Tuning an antibody against a putative bacterial dehydratase

A tryptophan in a loop beside a patch of beta strands is the most distinctive residue of this site. The target is a putative pterin-4-alpha-carbinolamine dehydratase from bacteria, and the binder is an antibody Fv with heavy and light chains. All structures and changes in binding here come from computer modelling, with no laboratory measurement.

Target sequence: MTLKEKTCIPCKEGIDPLQKEHYSPLLSQLEHGWNVVDEKYLEKTFLFKNFEIALEFTNRIGEIAENEGHHPDIFLSWGKVVVTLFTHKINGLSESDFILASKLEAPFQECQN

Starting Fv: VH: EVQLLESGGGLVQPGGSLRLSCAASGFTFSSSFMSWVRQAPGKGLEWVSAIGFDGDDTYYADSVKGRFTISRDNSKNTLYLQMNSLRAEDTAVYYCAKIDATIMYWGQGTLVTVSS VL: DIQMTQSPSSLSASVGDRVTITCRASQSIFSELNWYQQKPGKAPKLLIYAASKLQSGVPSRFSGSGSGTDFTLTISSLQPEDFATYYCQQNLLLYSITFGQGTKVEIK

Folding the sequences together gives this model.
Amino acid sequence: MTLKEKTCIPCKEGIDPLQKEHYSPLLSQLEHGWNVVDEKYLEKTFLFKNFEIALEFTNRIGEIAENEGHHPDIFLSWGKVVVTLFTHKINGLSESDFILASKLEAPFQECQN
Amino acid sequence: EVQLLESGGGLVQPGGSLRLSCAASGFTFSSSFMSWVRQAPGKGLEWVSAIGFDGDDTYYADSVKGRFTISRDNSKNTLYLQMNSLRAEDTAVYYCAKIDATIMYWGQGTLVTVSS
Amino acid sequence: DIQMTQSPSSLSASVGDRVTITCRASQSIFSELNWYQQKPGKAPKLLIYAASKLQSGVPSRFSGSGSGTDFTLTISSLQPEDFATYYCQQNLLLYSITFGQGTKVEIK
């Protein structure tokens, strides 16, 4: 079962965040451009032709996040969306961060002109 | 290989006009966000203007707004900067720049001198 | 506009020294930061993009780190050809690019 085929599962309080040896295999399953920042955040910059398409992408990934019950931070500006994933309950990365990230490539491809 | 070649610089009197051109090759020009950046003698880098892929979205630094007009001709792979009402403080080397994702590529620059 | 503040404004170091230059953004720019090298009479040359990614053809003694507001360029073993002025540049907002004021590196 690939990451994009999985469903985000709420993290229990008190579970340790994934460390590099555990999240590195997950990161390697993602499309190029995803980076782990401070061993705590999963982040990618998405570029688009203009603001309208960047907004369309933002709305599509918002729907996915709502359906999964796992929510990114989204920065939207002209031609650019920066997505940051993080599991607040554990103050770090969980598998759900990588699962959600894996689902963003399809809407990205659909929003490319 | 990305290549950007600026031209049109020269000596001009205050209040005069110049049009800079930048010939682009080695990339898909019509899919690139383009910019002008300048550097006054002995000073740091200053962003001047930027333009979106089809030329409809244009942006200017406050110091040049209303006096400079950025444009592009995608059929000729060429970026332009029309500079009007030139002032002494506009004296600088003007660089053409390609903005792509996180990468900015530079030309070699063309000198504009505003002096009587 | 996002203000970019570099430190120091200038420095002198010997060949072989480790050199560190810092850049601070007035607000989070995530990892949308580039480092450039400029030698007198030349156009700026890209060294590092996306805060930490080494541009093709740039020696591995150059490295970048940081995210958010605080960023660092490191030259692990300074070489004679590294004397230059270094600039950080944010490109988070494609319509409002800003540069740090520059750091001049002189070799003793």
């Amino acid at each position: 079962m690939t990451l994009k085929e999985k469903t985000c599962i709420p993290c229990k309080e008190g579970i340790d965040p994934l460390q590099k040896e555990h999240y590195s295999p997950l990161l390697s399953q993602l499309e190029h451009g995803w980076n782990v920042v401070d061993e705590k955040y999963l982040e990618k910059t998405f570029l688009f032709k203009n603001f309208e398409i960047a907004l369309e992408f933002t709305n599509r990934i918002g729907e996915i996040a709502e359906n999964e019950g796992h929510h990114p931070d989204i920065f939207l500006s002209w031609g650019k969306v920066v997505v940051t994933l993080f599991t607040h309950k554990i103050n770090g990365l969980s598998e759900s961060d990588f699962i959600l990230a894996s689902k963003l490539e399809a809407p990205f491809q659909e929003c490319q002109n | 290989e990305v290549q950007l070649l600026e031209s049109g610089g020269g000596l001009v009197q205050p209040g005069g006009s110049l049009r800079l051109s930048c010939a682009a090759s080695g990339f898909t020009f019509s899919s690139s966000f383009m910019s002008w950046v300048r550097q006054a003698p002995g000073k740091g880098l200053e962003w001047v203007s930027a333009i979106g892929f089809d030329g409809d979205d244009t942006y200017y630094a406050d110091s040049v707004k209303g006096r400079f007009t950025i444009s592009r001709d995608n059929s000729k792979n060429t970026l332009y900067l029309q500079m009007n009402s030139l002032r002494a403080e506009d004296t600088a080397v003007y660089y053409c720049a390609k903005i792509d994702a996180t990468i900015m590529y530079w030309g070699q620059g063309t000198l504009v001198t505003v002096s009587s | 506009d996002i203000q970019m503040t570099q430190s120091p404004s200038s420095l002198s170091a010997s060949v072989g020294d480790r050199v560190t230059i810092t850049c601070r953004a007035s607000q989070s720019i995530f990892s949308e930061l580039n480092w450039y090298q400029q030698k007198p009479g030349k156009a700026p040359k890209l060294l590092i993009y996306a805060a930490s990614k080494l541009q093709s053809g740039v020696p591995s003694r150059f490295s970048g780190s940081g995210s958010g507001t605080d960023f660092t360029l490191t030259i692990s073993s300074l070489q004679p050809e590294d004397f230059a002025t270094y600039y950080c540049q944010q490109n988070l907002l494609l319509y409002s690019i800003t540069f740090g004021q520059g750091t001049k590196v002189e070799i003793k």

Numbering runs sequentially along each chain. Residues marked heavy or light belong to the antibody, and all others, such as that tryptophan, W78, belong to the target. Each trial mutates the incumbent, the best design so far, and is compared with it.

Q: Trial 1 changes light K to S at position 53, in CDR-L2, and light L to Y at position 94, in CDR-L3. The lysine rests on N35 and the leucine on K80. What happens?

A: The pair is predicted to destabilize the complex and is dropped. Light S53 has no steady contact. Light Y94 reaches L47 as well as K80, but light Y95 loses W78, so the larger ring may disturb its neighbor.

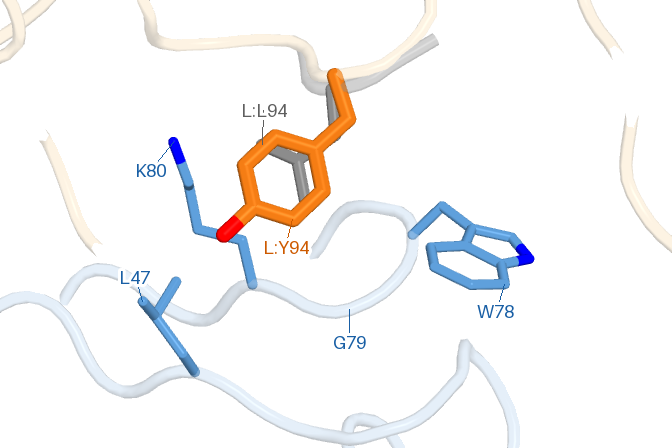
Light L to Y at position 94 near L47, W78 and K80, with the old side chain gray, the new one orange and the target's residues blue. The close-ups each come from a single predicted structure, whose polar contacts are dashed; the text goes by what most predictions agree on, which may be fewer bonds.

Q: Trial 2 makes light K to Q at position 53 and light Y to V at position 95, replacing residues that touch N35 and W78, respectively. How does it fare?

A: Predicted binding is about the same, so the incumbent stays. Light Q53 still meets N35, while light V95 loses W78. Light S31 gains V37 and light F30 loses V82. Neither the lysine's charge nor the tyrosine's ring appears essential.

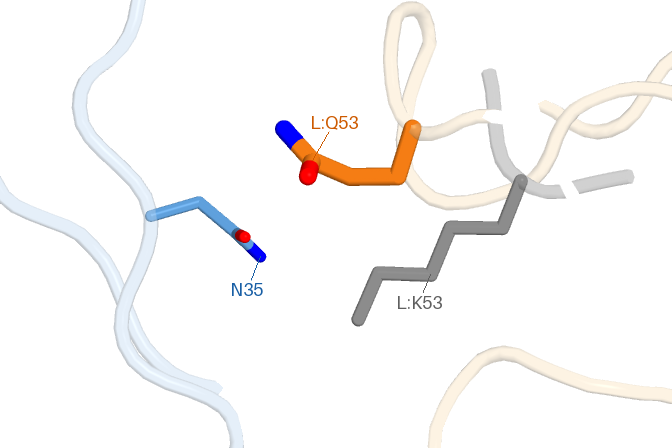
Light K to Q at position 53, beside N35.

Q: Trial 3 combines heavy F to A at position 53, in CDR-H2, with light F to H at position 30, in CDR-L1. The heavy ring lies on K49, the light one on F75 and V82. What follows?

A: This is expected to hurt, and neither mutation is kept. Heavy A53 leaves K49 and only grazes W78. Light H30 keeps V82 and hydrogen bonds to E43 but loses F75. The new bond probably cannot repay the lost nonpolar packing.

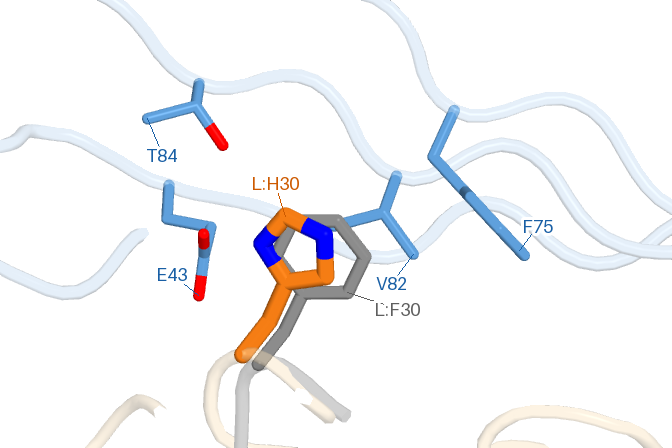
Light F to H at position 30, among E43, F75, V82 and T84.

Q: Heavy F33, in CDR-H1, sits against W78, and heavy Y59, in CDR-H2, hydrogen bonds to it. What if trial 4 makes heavy F to L at position 33 and heavy Y to V at position 59?

A: The prediction is essentially unchanged, and the incumbent stands. Heavy L33 still covers W78, while heavy V59 has no lasting contact. The tyrosine's hydrogen bond seems dispensable here.

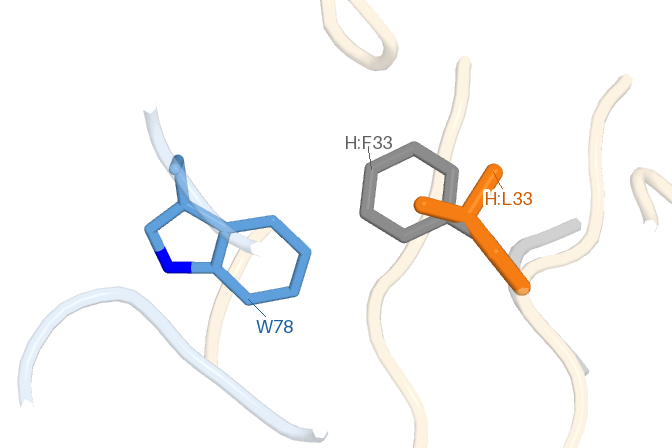
Heavy F to L at position 33, beside W78.

Q: Trial 5 makes heavy F to P at position 53 and light F to Y at position 30. The old rings contact K49 and the F75 and V82 patch, respectively. What is the result?

A: The pair is predicted to stabilize the complex and becomes the incumbent. Both new residues keep the old partners. Heavy F33 gains F48 and K49, and heavy D57 gains a hydrogen bond to W78. Proline may shape CDR-H2 so that its neighbors sit closer, though neither mutation is tested alone.

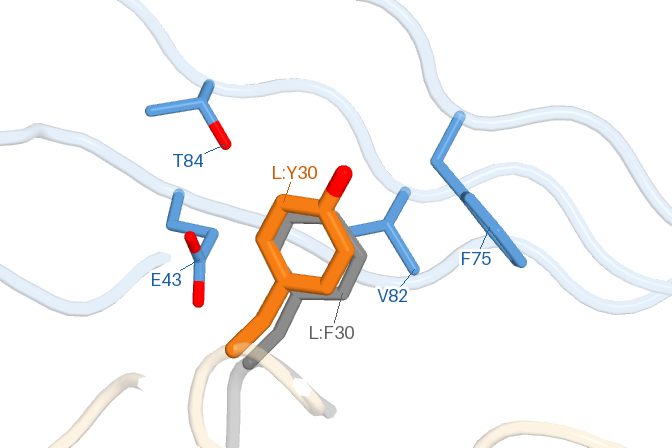
Light F to Y at position 30, among E43, F75, V82 and T84.

Q: Heavy G52 only brushes W78, and heavy T102, in CDR-H3, only brushes T45. How does trial 6 do with heavy G to Y at position 52 and heavy T to S at position 102?

A: It is expected to hurt badly and is discarded. Heavy S102 merely grazes L47. Heavy Y52 presses on W78, but heavy F33 loses F48, K49 and W78. The added ring probably pushes the target loop away from heavy F33.

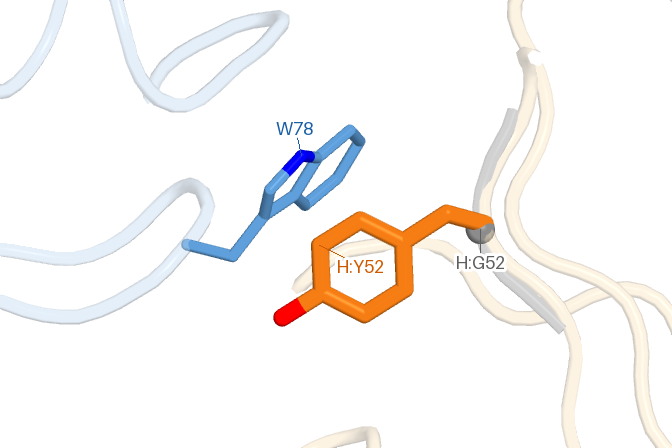
Heavy G to Y at position 52 beside W78, with the old binder overlaid on the new pose.

Q: Trial 7 pairs heavy F to L at position 33 with light E to L at position 32, in CDR-L1. The phenylalanine now touches L47, F48, K49 and W78. The glutamate hydrogen bonds to T45 and forms a salt bridge with K80. What changes?

A: The mutations are predicted to destabilize the complex and are not kept. Heavy L33 retains only W78. Light L32 trades polar bonds for packing on T45, K80 and V82. Leucine at heavy 33 may cost more than in trial 4 because there is now more contact to lose.

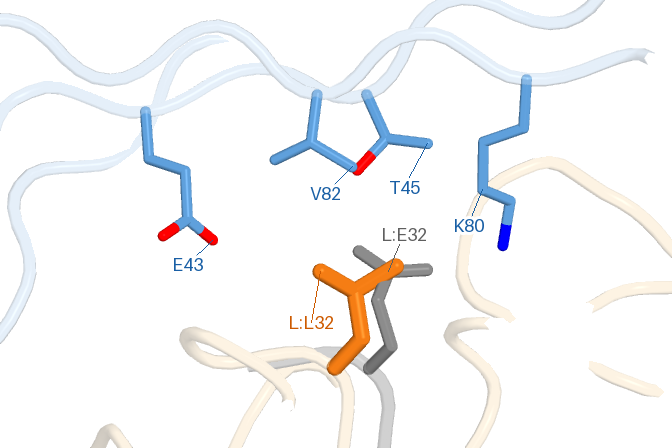
Light E to L at position 32, near E43, T45, K80 and V82.

Q: Trial 8 makes heavy D to L at position 100, in CDR-H3, and light Y to F at position 95. The aspartate skims L47 and the tyrosine leans on W78. What is the effect?

A: Strong destabilization is predicted, so the incumbent remains. The model finds no reliable arrangement, leaving no contacts to explain the loss. Since valine was tolerated at light 95, suspicion falls on the aspartate's removal, without proof.

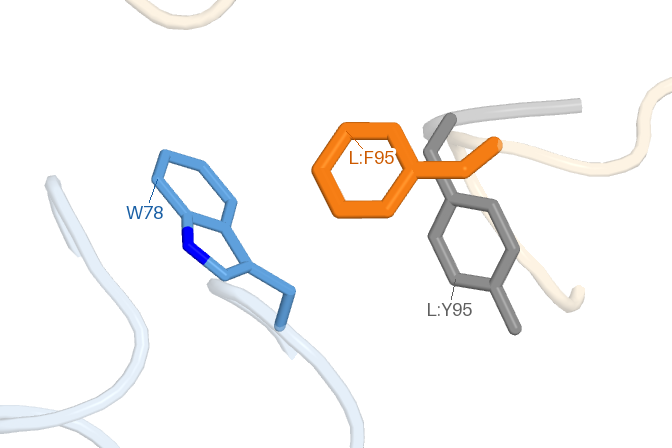
Light Y to F at position 95, with W78.

Q: Trial 9 makes light Y to W at position 30 and light L to W at position 92, in CDR-L3. Both old residues touch F75; the tyrosine also meets V82, and the leucine's backbone bonds to K80. How do tryptophans fare?

A: They are expected to hurt severely and are dropped. The Fv cannot be placed with confidence. Two bulky rings may crowd the same patch, but that is a guess.

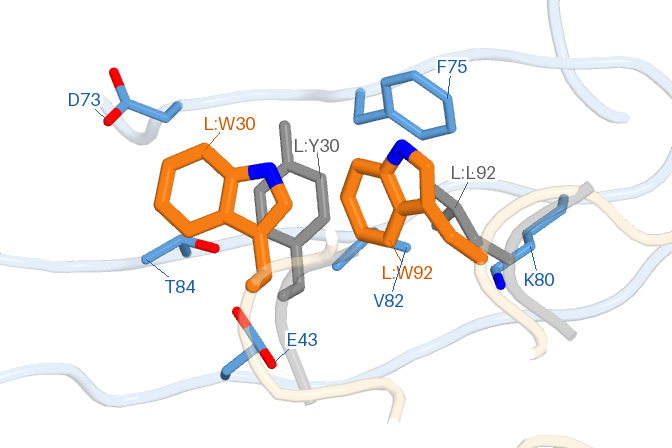
Light Y to W at position 30 and L to W at position 92, near F75, K80 and V82.

Q: Heavy D54, in CDR-H2, grazes K49, while light L94 contacts L47, W78 and K80. What comes of trial 10, heavy D to P at position 54 and light L to M at position 94?

A: The complex is predicted to be greatly destabilized, and the incumbent holds. Heavy P54 has no steady partner, and light M94 keeps only W78. Heavy P53 moves from K49 to W78, and heavy F33 loses F48 and K49. Consecutive prolines may distort CDR-H2.

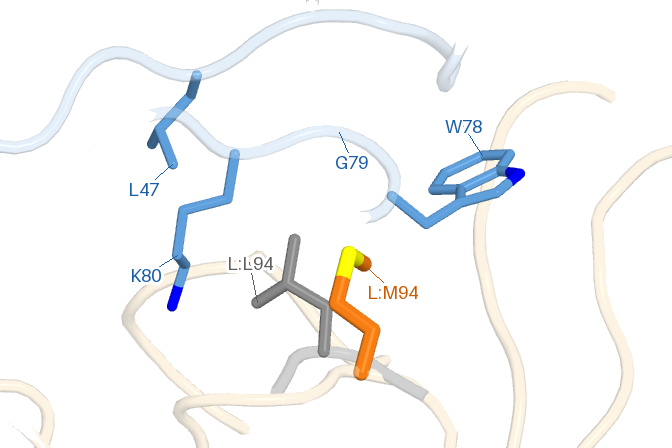
Light L to M at position 94, near L47, W78, G79 and K80.

Q: Trial 11 makes light Y to F at position 30 and light Y to E at position 95. The first tyrosine covers F75 and V82, and the second touches W78. What happens?

A: This is expected to help, and both mutations carry forward. The restored light F30 keeps its patch and adds E43, while light E95 still lies against W78. The contacts say little about why, though the hydroxyl at light 30 looks unnecessary.

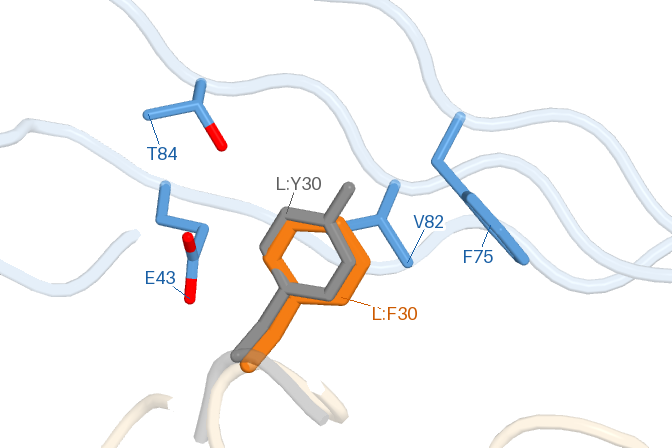
Light Y to F at position 30, among E43, F75, V82 and T84.

Q: Trial 12 makes heavy D to H at position 57, in CDR-H2, and light F to P at position 30. The aspartate hydrogen bonds to W78, and the ring spans E43, F75 and V82. What follows?

A: A large destabilization is predicted, and the pair is rejected. Heavy H57 touches W78 without the bond, and light P30 just skims E43 and T84. Heavy F33 loses L47, F48 and K49. Both chains appear to lose their hold, despite small gains elsewhere.

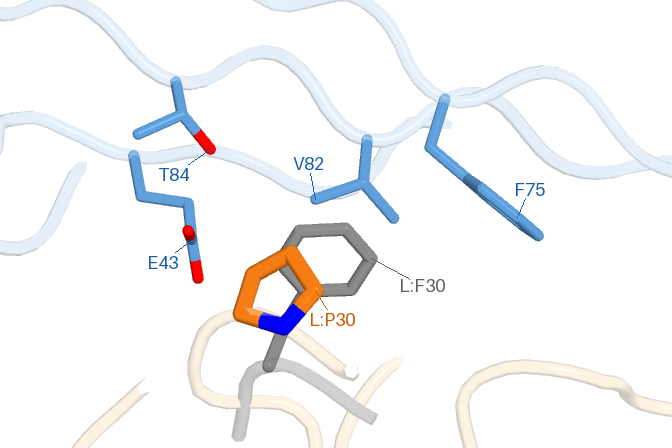
Light F to P at position 30, among E43, F75, V82 and T84.

Q: In CDR-L3, the backbone of light N91 bonds to K80, and light L93 rests on F75. How does trial 13 fare with light N to D at position 91 and light L to P at position 93?

A: It is expected to hurt greatly, so nothing is kept. Light D91 preserves the backbone bond, and light L92 adds one to K80, but light P93 leaves F75 and heavy F33 loses L47. Lost nonpolar cover or a charge in a sheltered spot could be responsible.

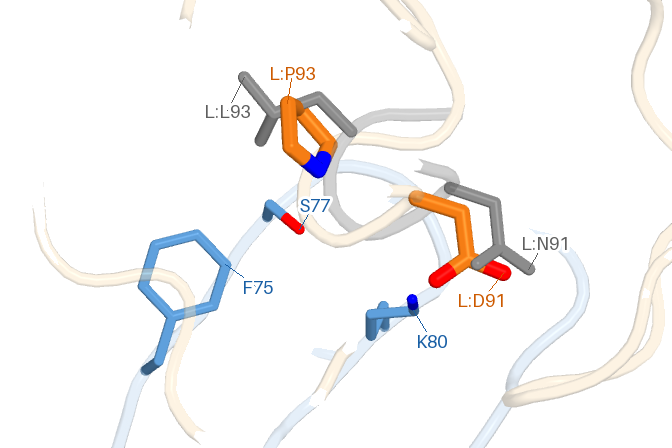
Light N to D at position 91 and L to P at position 93, near F75, S77 and K80.

Q: Trial 14 makes light E to D at position 32 and light L to P at position 94. The glutamate bonds to T45 and K80, and the leucine touches W78 and K80. What is the result?

A: These mutations are predicted to destabilize the complex sharply and are dropped. The Fv shifts. Light D32 keeps the salt bridge but loses T45, light P94 barely reaches W78, and heavy F33 loses L47, F48 and K49. The salt bridge alone seems unable to hold the pose.

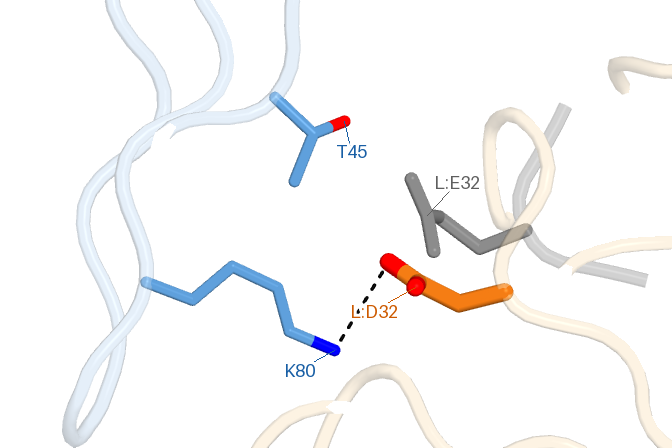
Light E to D at position 32, beside T45 and K80.

Q: Trial 15 makes heavy G to L at position 52 and heavy Y to W at position 59. The glycine brushes W78 and the tyrosine lies against it. What is the effect?

A: The pair is expected to hurt heavily, and the incumbent stays. Heavy W59 loses contact. Heavy L52 meets W78, while heavy F33 loses L47, F48 and K49. This echoes trial 6, suggesting that bulk at heavy 52 displaces the target.

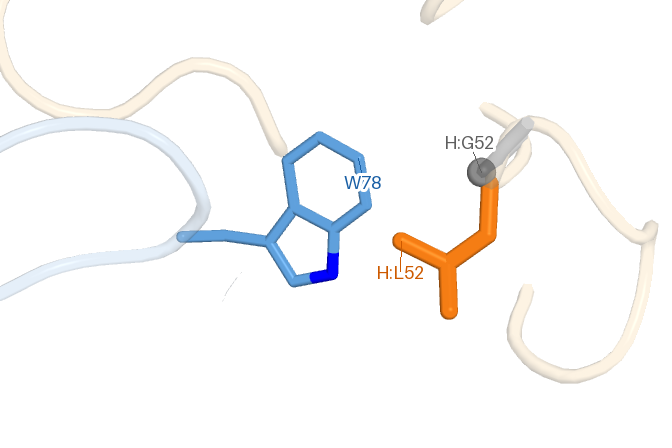
Heavy G to L at position 52 beside W78, with the old binder overlaid on the new pose.

Q: Trial 16 makes heavy T to Y at position 102 and light E to L at position 32. The threonine has no steady contact, while the glutamate bonds to T45 and K80. What happens?

A: The combination is predicted to stabilize the complex and becomes the incumbent. Heavy Y102 lies on T45 and hydrogen bonds to the backbone of G33 and T45. Light L32 and heavy A101 also touch T45, light S31 bonds to E43 as light F30 leaves it, and light L92 bonds to K80. The tyrosine's reach may replace the glutamate's polar role, which would fit light L32 faring differently in trial 7.

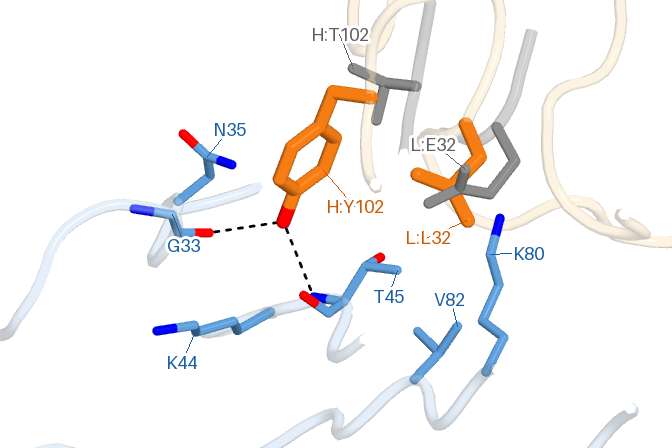
Heavy T to Y at position 102 and light E to L at position 32, near G33, T45 and K80.

Q: Heavy P53 touches K49, and light S31, in CDR-L1, hydrogen bonds to E43. What if trial 17 makes heavy P to F at position 53 and light S to N at position 31?

A: That is expected to hurt, and both are discarded. Heavy F53 keeps K49, but heavy F33 loses it, and heavy A101 loses T45. Light N31 only grazes N35 and E43. Serine's short side chain may suit the bond to E43 better, and proline may seat heavy F33 better.

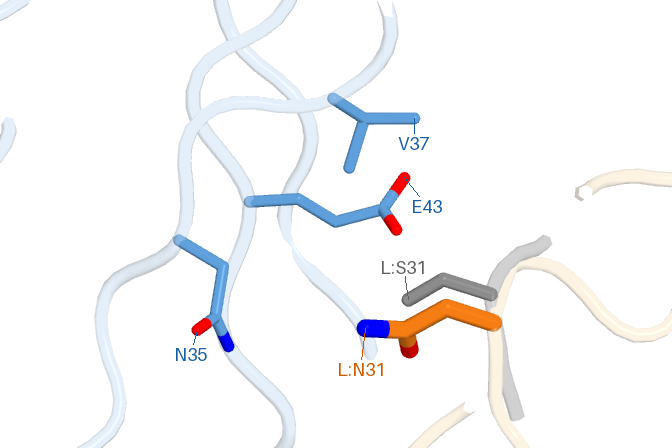
Light S to N at position 31, near N35, V37 and E43.

Q: Trial 18 makes heavy Y to P at position 59 and heavy I to K at position 99, at the base of CDR-H3. The tyrosine rests on W78 and the isoleucine skims L47. How does it fare?

A: The complex is predicted to be strongly destabilized, so the incumbent stands. Heavy P59 still touches W78, but heavy K99 has no steady contact, heavy F33 loses L47 and light L32 loses T45. As valine was tolerated at heavy 59, proline's backbone constraint or a partly buried lysine is a likelier cause than the missing ring.

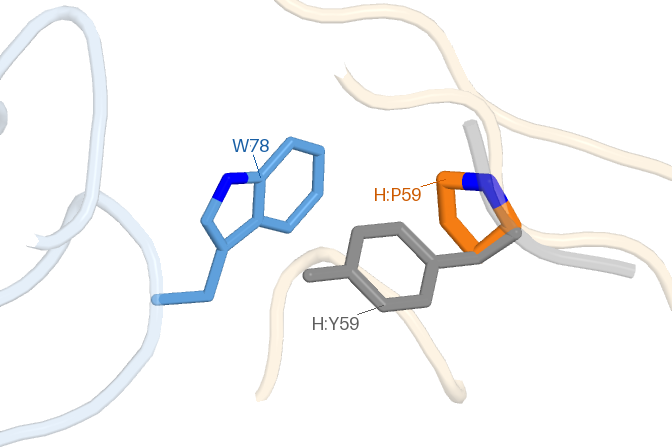
Heavy Y to P at position 59, beside W78.

The best design overall comes from trial 16. It differs from the start at heavy P53, heavy Y102, light L32 and light E95. Its modelled interface is confident, and it is predicted to bind far better than the starting Fv.

Final Fv: VH: EVQLLESGGGLVQPGGSLRLSCAASGFTFSSSFMSWVRQAPGKGLEWVSAIGPDGDDTYYADSVKGRFTISRDNSKNTLYLQMNSLRAEDTAVYYCAKIDAYIMYWGQGTLVTVSS VL: DIQMTQSPSSLSASVGDRVTITCRASQSIFSLLNWYQQKPGKAPKLLIYAASKLQSGVPSRFSGSGSGTDFTLTISSLQPEDFATYYCQQNLLLESITFGQGTKVEIK

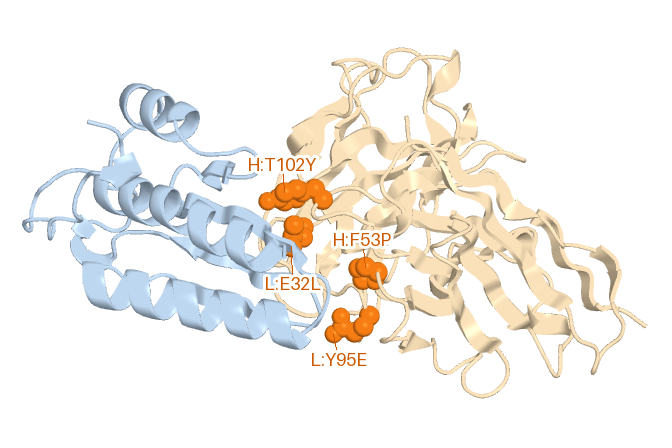
The whole final complex, with the target pale blue, the binder pale orange and side chains that differ from the start as orange spheres.

The predictions favor surrounding W78 without crowding it. Heavy F33 supplies a ring that also spans L47 to K49, next to a compact heavy P53. Heavy D57 provides a hydrogen bond, and light L94 adds nonpolar contact with W78 and K80. Heavy Y59 and light E95 complete the rim at positions that tolerate some change.

On the strands, the predictions favor phenylalanine at light 30 over F75 and V82, leucines at light 92 and 93 against F75, and backbone bonds from CDR-L3 to K80. Heavy Y102 together with light L32 suits T45, with no salt bridge to K80 needed. At the edge, light S31 bonds to E43, light K53 to N35 and framework light S67 to D38.

Although every trial changes two residues, the pattern argues against bulk at heavy 52, paired tryptophans near F75, replacing light L94, and prolines at the tested positions other than heavy 53. Above all, the predictions disfavor changes that pull heavy F33 away from L47, F48 and K49.